Student: The target is cytochrome c: MRGSGGRRAVTRRGAVAGRLLVLLVAALASDGAGADATAQSQIARGRALYVQYCFACHLPGSVGPELTREVLAGMGTARNLFNFIRTAMPQNAPGSLTDQEYWDILAHMLVEAGLLPAEMRPGPETADSIRLAP

The starting nanobody, numbered sequentially along its chain, is: QVQLVESGGGLVQPGGSLRLSCAASRSISSINYVGWYRQAPGKERESVASHYVGIGTFYADSVKGRFTISRDNAKNTVYLQMNSLKPEDTAVYYCTTFDFRTGEASWGQGTQVTVSS

Modelled complex:
């Protein structure tokens, strides 16, 4: 007779309860922390790239337009903005960054301009659904 | 999609002038961005002149005061007037347009400009 013998039935119930609580805590920790950290990491990378490749040209009176909320909103969607900057920017080396670097820069610009909530991650999957309206 | 054809390139002496033309295959009235880029041998392509409708016109520091971008809406043509040319301006010059409403970019095939000393 296996499994039903008097060997284990009473002692295992405490262990099952403890494992259930651990699994619940682990599930909660992974869901919230991962999503927020990924969005903030993208914005931070985008800011560093913006300072390195974009900032000097987009100051008032410099060689590019000031990147105001109105200028950025005029692009319509994150897709259109991405397509433009990937094609045309930076002026001294158009198209020289990776697609991910352009998405990171776009995240910084849109959050800074108040056109994107800081928890959203712009990218190929969200590009058409992120509308840039006042 | 708009097709673009550049013309007006050629050989010119230092200090000379050229006017590049960029003819569009149809109306460019909906086009929000027009630009001129250049690529010298062994170098990355770079913007030399940009016009953003409703915002302004912008030039690379290396050409500011010497180059002028313009457009003629009646002829569906974008121009680059290049004055006081230098050997360092030698490159293939490309016209580009971008439609902010559709996200569509168009590029021409390029025209060679050679400034020989």
């Amino acid at each position: 007779m296996r499994g039903s013998g008097g060997r284990r039935a009473v002692t295992r119930r405490g262990a099952v309860a403890g494992r259930l609580l651990v699994l619940l805590v682990a599930a909660l920790a992974s869901d919230g922390a991962g999503a927020d950290a990924t969005a903030q990491s993208q914005i931070a990378r985008g800011r560093a790239l913006y300072v390195q490749y974009c900032f000097a040209c987009h100051l008032p009176g410099s060689v590019g337009p000031e990147l105001t909320r109105e200028v950025l909103a005029g692009m319509g969607t994150a897709r259109n903005l991405f397509n433009f900057i990937r094609t045309a920017m930076p002026q001294n080396a158009p198209g020289s960054l990776t697609d991910q670097e352009y998405w990171d820069i776009l995240a910084h610009m849109l959050v800074e301009a108040g056109l994107l909530p800081a928890e959203m991650r712009p990218g190929p999957e969200t590009a058409d659904s992120i509308r840039l309206a006042p | 999609q708009v097709q673009l054809v550049e013309s007006g390139g050629g050989l010119v002496q230092p200090g000379g002038s050229l006017r590049l033309s960029c003819a569009a295959s149809r109306s460019i009235s909906s086009i929000n961005y027009v630009g001129w880029y250049r690529q010298a041998p062994g170098k990355e392509r770079e913007s030399v002149a940009s016009h953003y409708v409703g915002i302004g016109t912008f030039y690379a520091d290396s050409v500011k005061g010497r180059f002028t971008i313009s457009r003629d809406n009646a002829k569906n043509t974008v121009y680059l007037q290049m004055n006081s040319l230098k050997p360092e301006d030698t490159a293939v010059y490309y016209c580009t347009t971008f439609d902010f409403r559709t996200g569509e970019a168009s590029w021409g095939q390029g025209t060679q400009v050679t400034v020989s000393s």

Tutor: All structures and changes in binding here are computed, not measured.

Student: Take the binder edits S to D at position 50 and G to S at position 103. S50 grazes target Q91, and G103's backbone hydrogen-bonds to target N80. Should I expect a boost in binding?

Tutor: No, expect a decline. No reliable pose emerges. Burying aspartate's charge could be costly, but neither edit is isolated. The starting design remains the parent, the best so far, on which each round builds.

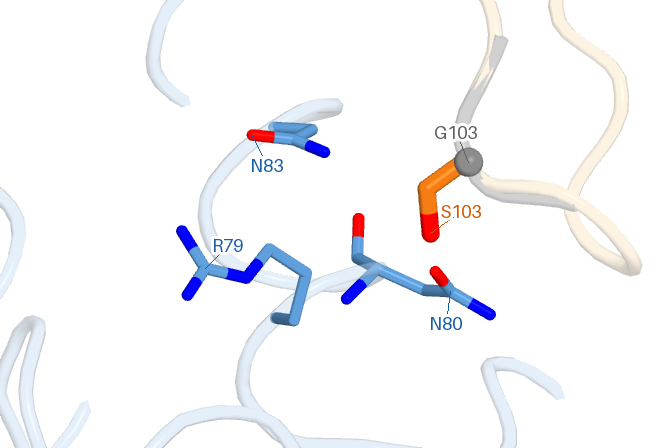
G to S at position 103, overlaid on the parent's pose, with the old residue gray, the new one orange and target R79, N80 and N83 blue. Here and below, any dashes link polar atoms that lie close in one sampled model; only those that persist from model to model count as bonds in the text.

Student: Next come F to L at position 58 and F to H at position 100. F58 lies against target V63, G64 and P65; F100 meets target M75 and F84, its backbone bonding to N80. Is this a weaker binder?

Tutor: Yes, it is predicted to be weaker, with no dependable pose. Both edits shrink nonpolar surfaces, which may loosen the packing.

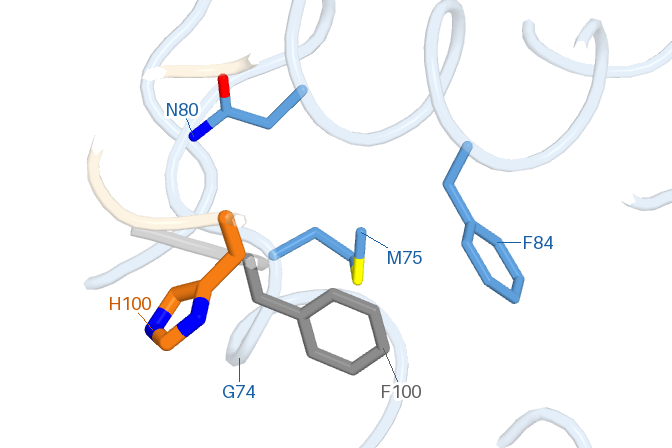
F to H at position 100, near target M75, N80 and F84.

Student: Comment on F to Y at position 100 with G to Q at position 103. Both old backbones bond to target N80.

Tutor: The pair disfavours predicted binding. Its contacts are uncertain, though added polar bulk might fit poorly here.

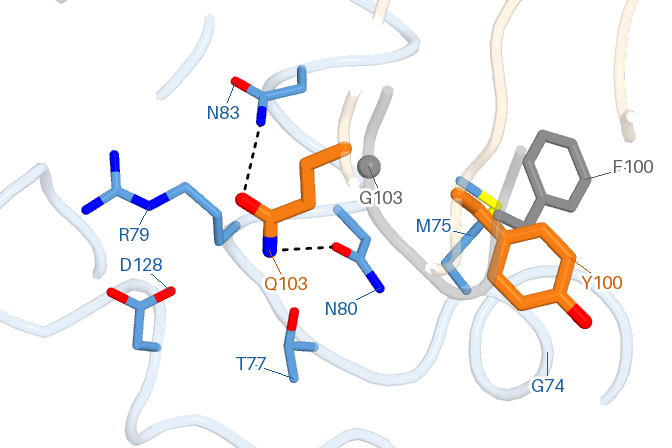
F to Y at position 100 and G to Q at position 103, near target M75, N80 and N83.

Student: Summarise the consequence of Y to V at position 52 with R to D at position 101. Y52 rests on target P65 and F84; R101's backbone bonds to target N80.

Tutor: Reduced binding is predicted, without a settled pose. Valine may be too short to bridge the target's proline and phenylalanine, and the charge reversal could also matter.

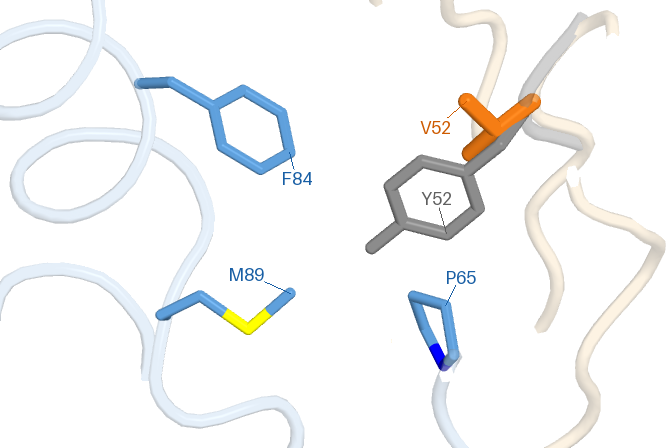
Y to V at position 52, overlaid on the parent's pose beside target P65, F84 and M89.

Student: True or false: S to L at position 50, beside target Q91, with G to T at position 103, beside target N80, changes binding very little.

Tutor: False; modelled binding deteriorates. The binder cannot be placed reliably. Branched side chains may crowd spots that hold small residues in the parent.

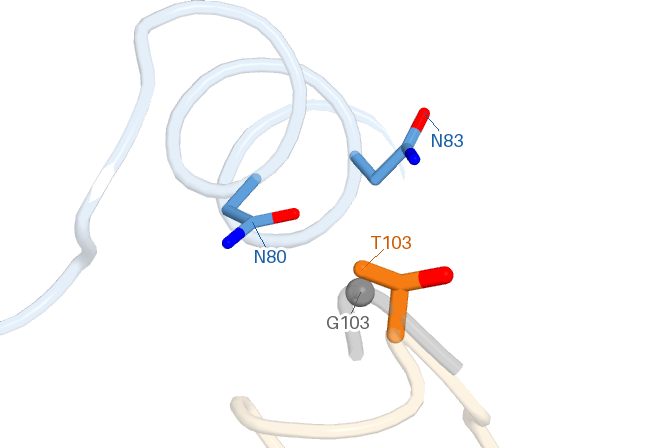
G to T at position 103, near target N80 and N83.

Student: Should I expect a boost from Y to L at position 52 and F to W at position 100? Both old rings touch target F84.

Tutor: No, a decline is likely. With no clear pose, I can only infer that removing one ring and enlarging the other upsets the fit around it.

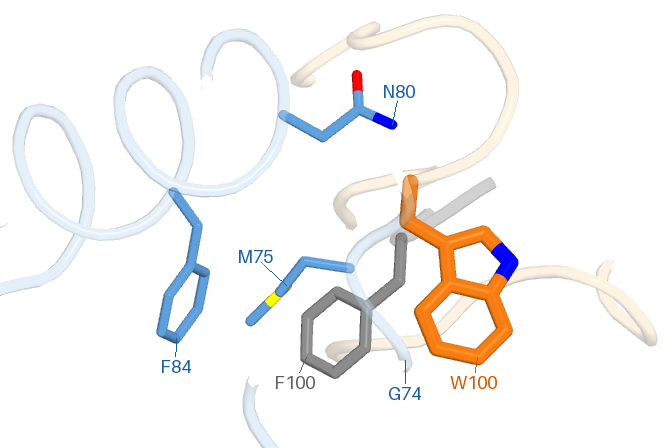
F to W at position 100, near target M75, N80 and F84.

Student: I wonder whether F to L at position 58 with R to S at position 101 weakens binding. The old residues contact the target's V63 to P65 loop and N80, respectively.

Tutor: Yes, the prediction is weaker binding and an uncertain pose. Leucine at 58 features in another loss, hinting that this loop prefers a flat ring.

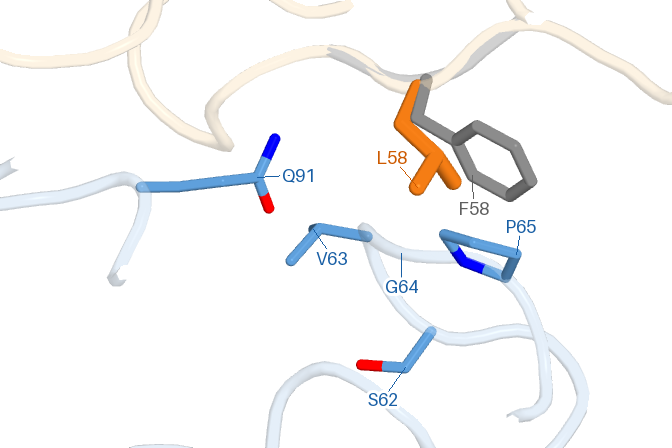
F to L at position 58, overlaid on the parent's pose beside target V63, G64 and P65.

Student: Comment on F to L at position 98 with F to Y at position 100. F98 sits against target N83 and F84, and F100 against target M75 and F84.

Tutor: Together they disfavour computed binding, leaving no trustworthy pose. Altering both rings may spoil their shared cover of target F84.

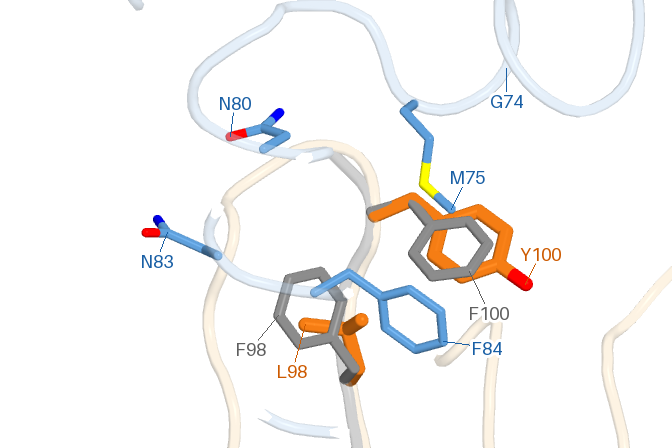
F to L at position 98 and F to Y at position 100, overlaid on the parent's pose beside target M75, N83 and F84.

Student: Summarise Y to V at position 52, which touches target P65 and F84, with R to S at position 101, whose backbone bonds to target N80.

Tutor: Reduced binding is expected, with contacts unresolved. Valine loses alongside either replacement at 101, which casts suspicion on the missing tyrosine.

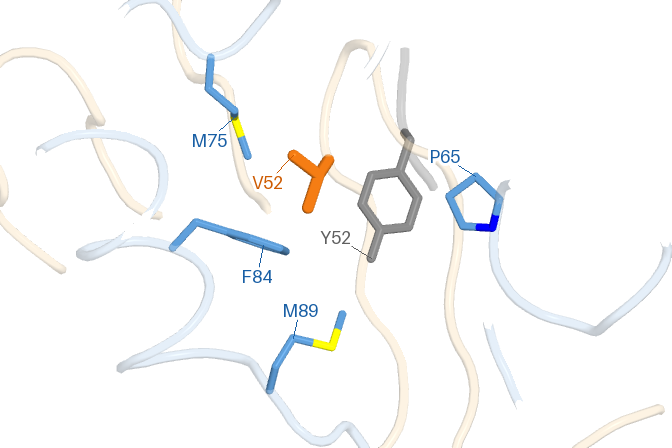
Y to V at position 52, near target P65, M75 and F84.

Student: True or false: F to Y at position 98 with G to N at position 103 changes little. The ring meets target N83 and F84; the glycine bonds to target N80.

Tutor: False; predicted binding worsens, and no convincing pose appears. Both edits add polar groups, which might be buried without partners.

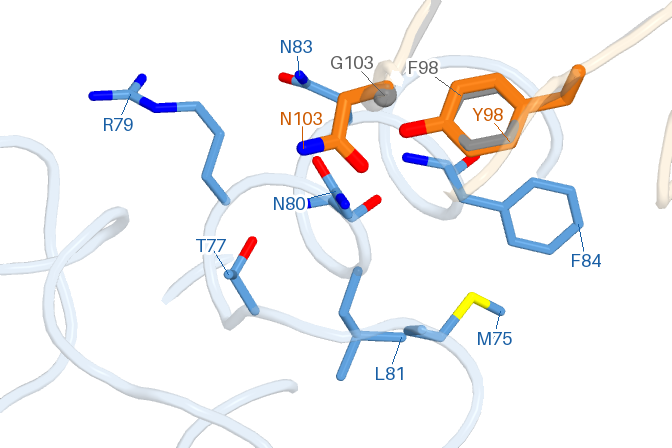
F to Y at position 98 and G to N at position 103, overlaid on the parent's pose beside target N80, N83 and F84.

Student: Should Y to S at position 33 and F to W at position 58 boost binding? Y33 leans on target F84, and F58 on the target's V63 to P65 loop.

Tutor: No, expect a decline. The pose is doubtful, but serine probably gives up ring packing, and tryptophan may be too large.

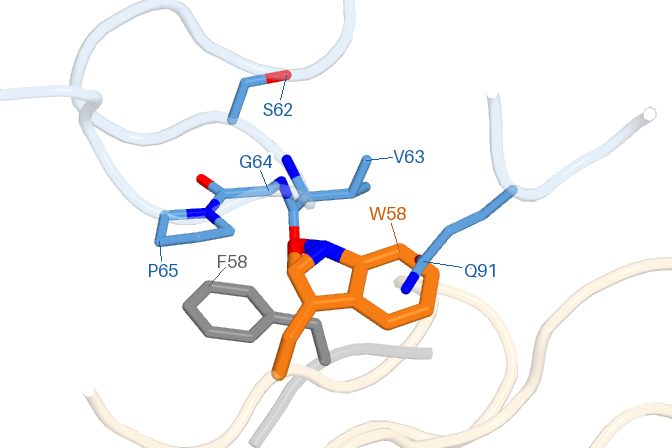
F to W at position 58, near target V63, G64 and P65.

Student: Does F to R at position 100 with R to S at position 101 make a weaker binder? F100 touches target M75 and F84, and both backbones bond to target N80.

Tutor: Not weaker; predicted to be stronger, in fact, and this becomes the parent. R100 keeps the backbone bond and trades the ring's packing for a hydrogen bond to target G74's backbone. S101 makes no lasting contact. Binder R45, F98 and A105 gain contacts with target P94, M75 and T87, respectively. Since serine at 101 also appears in losing pairs, R100 is the likelier contributor, perhaps because its long side chain can reach a backbone oxygen.

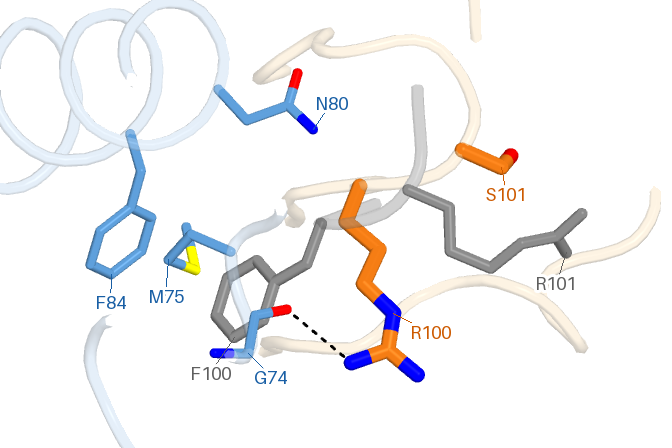
F to R at position 100 and R to S at position 101, near target G74, M75 and N80.

Student: Comment on I to S at position 31 with Y to F at position 33. I31 has no consistent target contact; Y33 touches target F84.

Tutor: The pair greatly favours predicted binding and is carried forward. S31 also lacks a stable contact, F33 still meets target F84, and binder Y37 regains packing against target A88. These contacts hardly explain so large a gain. Shedding a hydroxyl beside a nonpolar ring may help, but either edit could contribute.

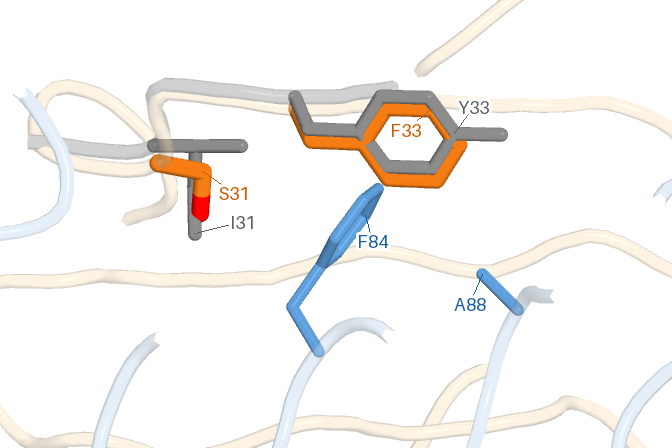
I to S at position 31 and Y to F at position 33, with target F84 and A88.

Student: Summarise N to D at position 32 with F to Y at position 33. N32 brushes target M75, while F33 rests on target F84.

Tutor: Sharply reduced binding is predicted, with no reliable pose, so the parent stays. This fits a cost for restoring the hydroxyl, although a new charge near methionine could also hurt.

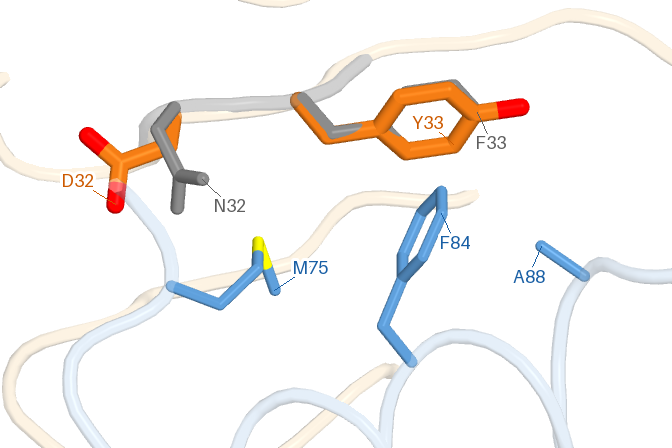
N to D at position 32 and F to Y at position 33, overlaid on the parent's pose beside target M75, F84 and A88.

Student: True or false: Y to F at position 59 with G to S at position 103 changes little. Y59 skims target V63, and G103's backbone now bonds to target N83.

Tutor: False; computed binding improves, giving a new parent. F59 remains marginal, while S103 keeps the backbone bond and adds side-chain hydrogen bonds to target N80 and N83. A small hydroxyl plausibly suits those amides, though F59 may contribute. The same serine is in the first round's losing pair, so its companion edit or the parent seems to matter.

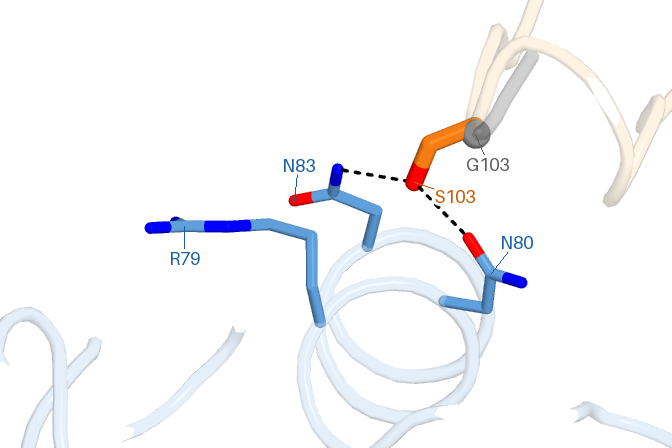
G to S at position 103, near target R79, N80 and N83.

Student: Should I expect a boost from Y to W at position 52 and F to Y at position 98? Y52 touches target P65 and F84; F98 now contacts target M75, N80, N83 and F84.

Tutor: No, expect a steep decline. The pose is unresolved, but these sites may lack room for larger side chains.

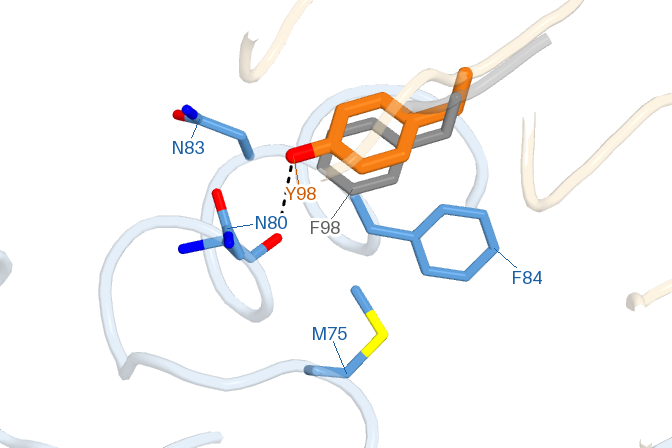
F to Y at position 98, near target M75, N80, N83 and F84.

Student: Might F to K at position 33 with S to L at position 103 weaken binding? F33 meets target F84; S103 bonds to target N80 and N83.

Tutor: Yes, it is predicted to be far weaker, with no credible pose. Lysine puts a charge at a nonpolar contact and leucine cannot make serine's side-chain bonds; either could be responsible.

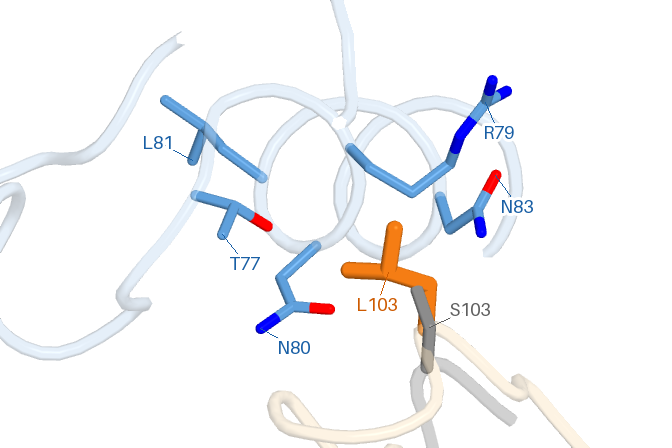
S to L at position 103, overlaid on the parent's pose beside target R79, N80 and N83.

Student: Comment on Y to R at position 52 with F to V at position 59. Y52 spans target P65 and F84, while F59 just reaches target V63.

Tutor: The pair strongly disfavours modelled binding, and its placement is uncertain. A flexible, charged chain probably substitutes poorly for tyrosine's ring.

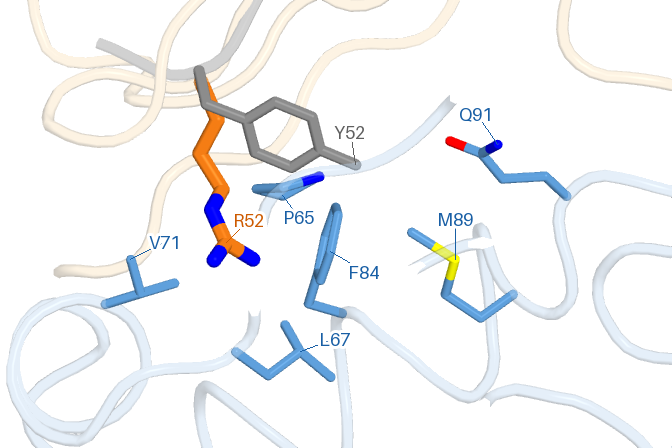
Y to R at position 52, overlaid on the parent's pose beside target P65, F84 and M89.

Student: Which design is best overall?

Tutor: The one from round fifteen, predicted to bind far better than the start. It carries S31, F33, F59, R100, S101 and S103: QVQLVESGGGLVQPGGSLRLSCAASRSISSSNFVGWYRQAPGKERESVASHYVGIGTFFADSVKGRFTISRDNAKNTVYLQMNSLKPEDTAVYYCTTFDRSTSEASWGQGTQVTVSS

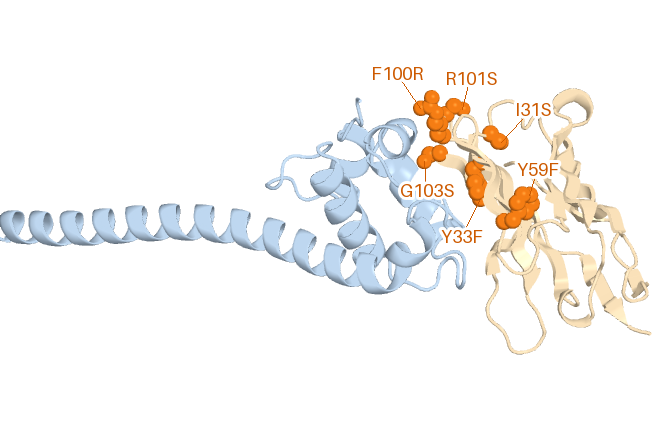
The whole final complex, with the target pale blue, the binder pale orange and side chains that differ from the start as orange spheres.

Student: What does this target want from a binder?

Tutor: The predictions favour binder rings F33, Y52 and F98 around target F84, with binder F58 along the target's V63 to P65 loop. Beside these, they favour a long hydrogen-bond donor, R100, reaching target G74, and a small hydroxyl, S103, at target N80 and N83. The unedited binder framework adds hydrogen bonds from Y37 to target A88 and from S47 to target Q91.

They argue against resizing the rings at 52, 58 and 98, adding hydroxyls at 33 or 98, placing charges at 33 or 52, and going larger than serine at 103. Because every round pairs its edits, each single-position preference remains an inference.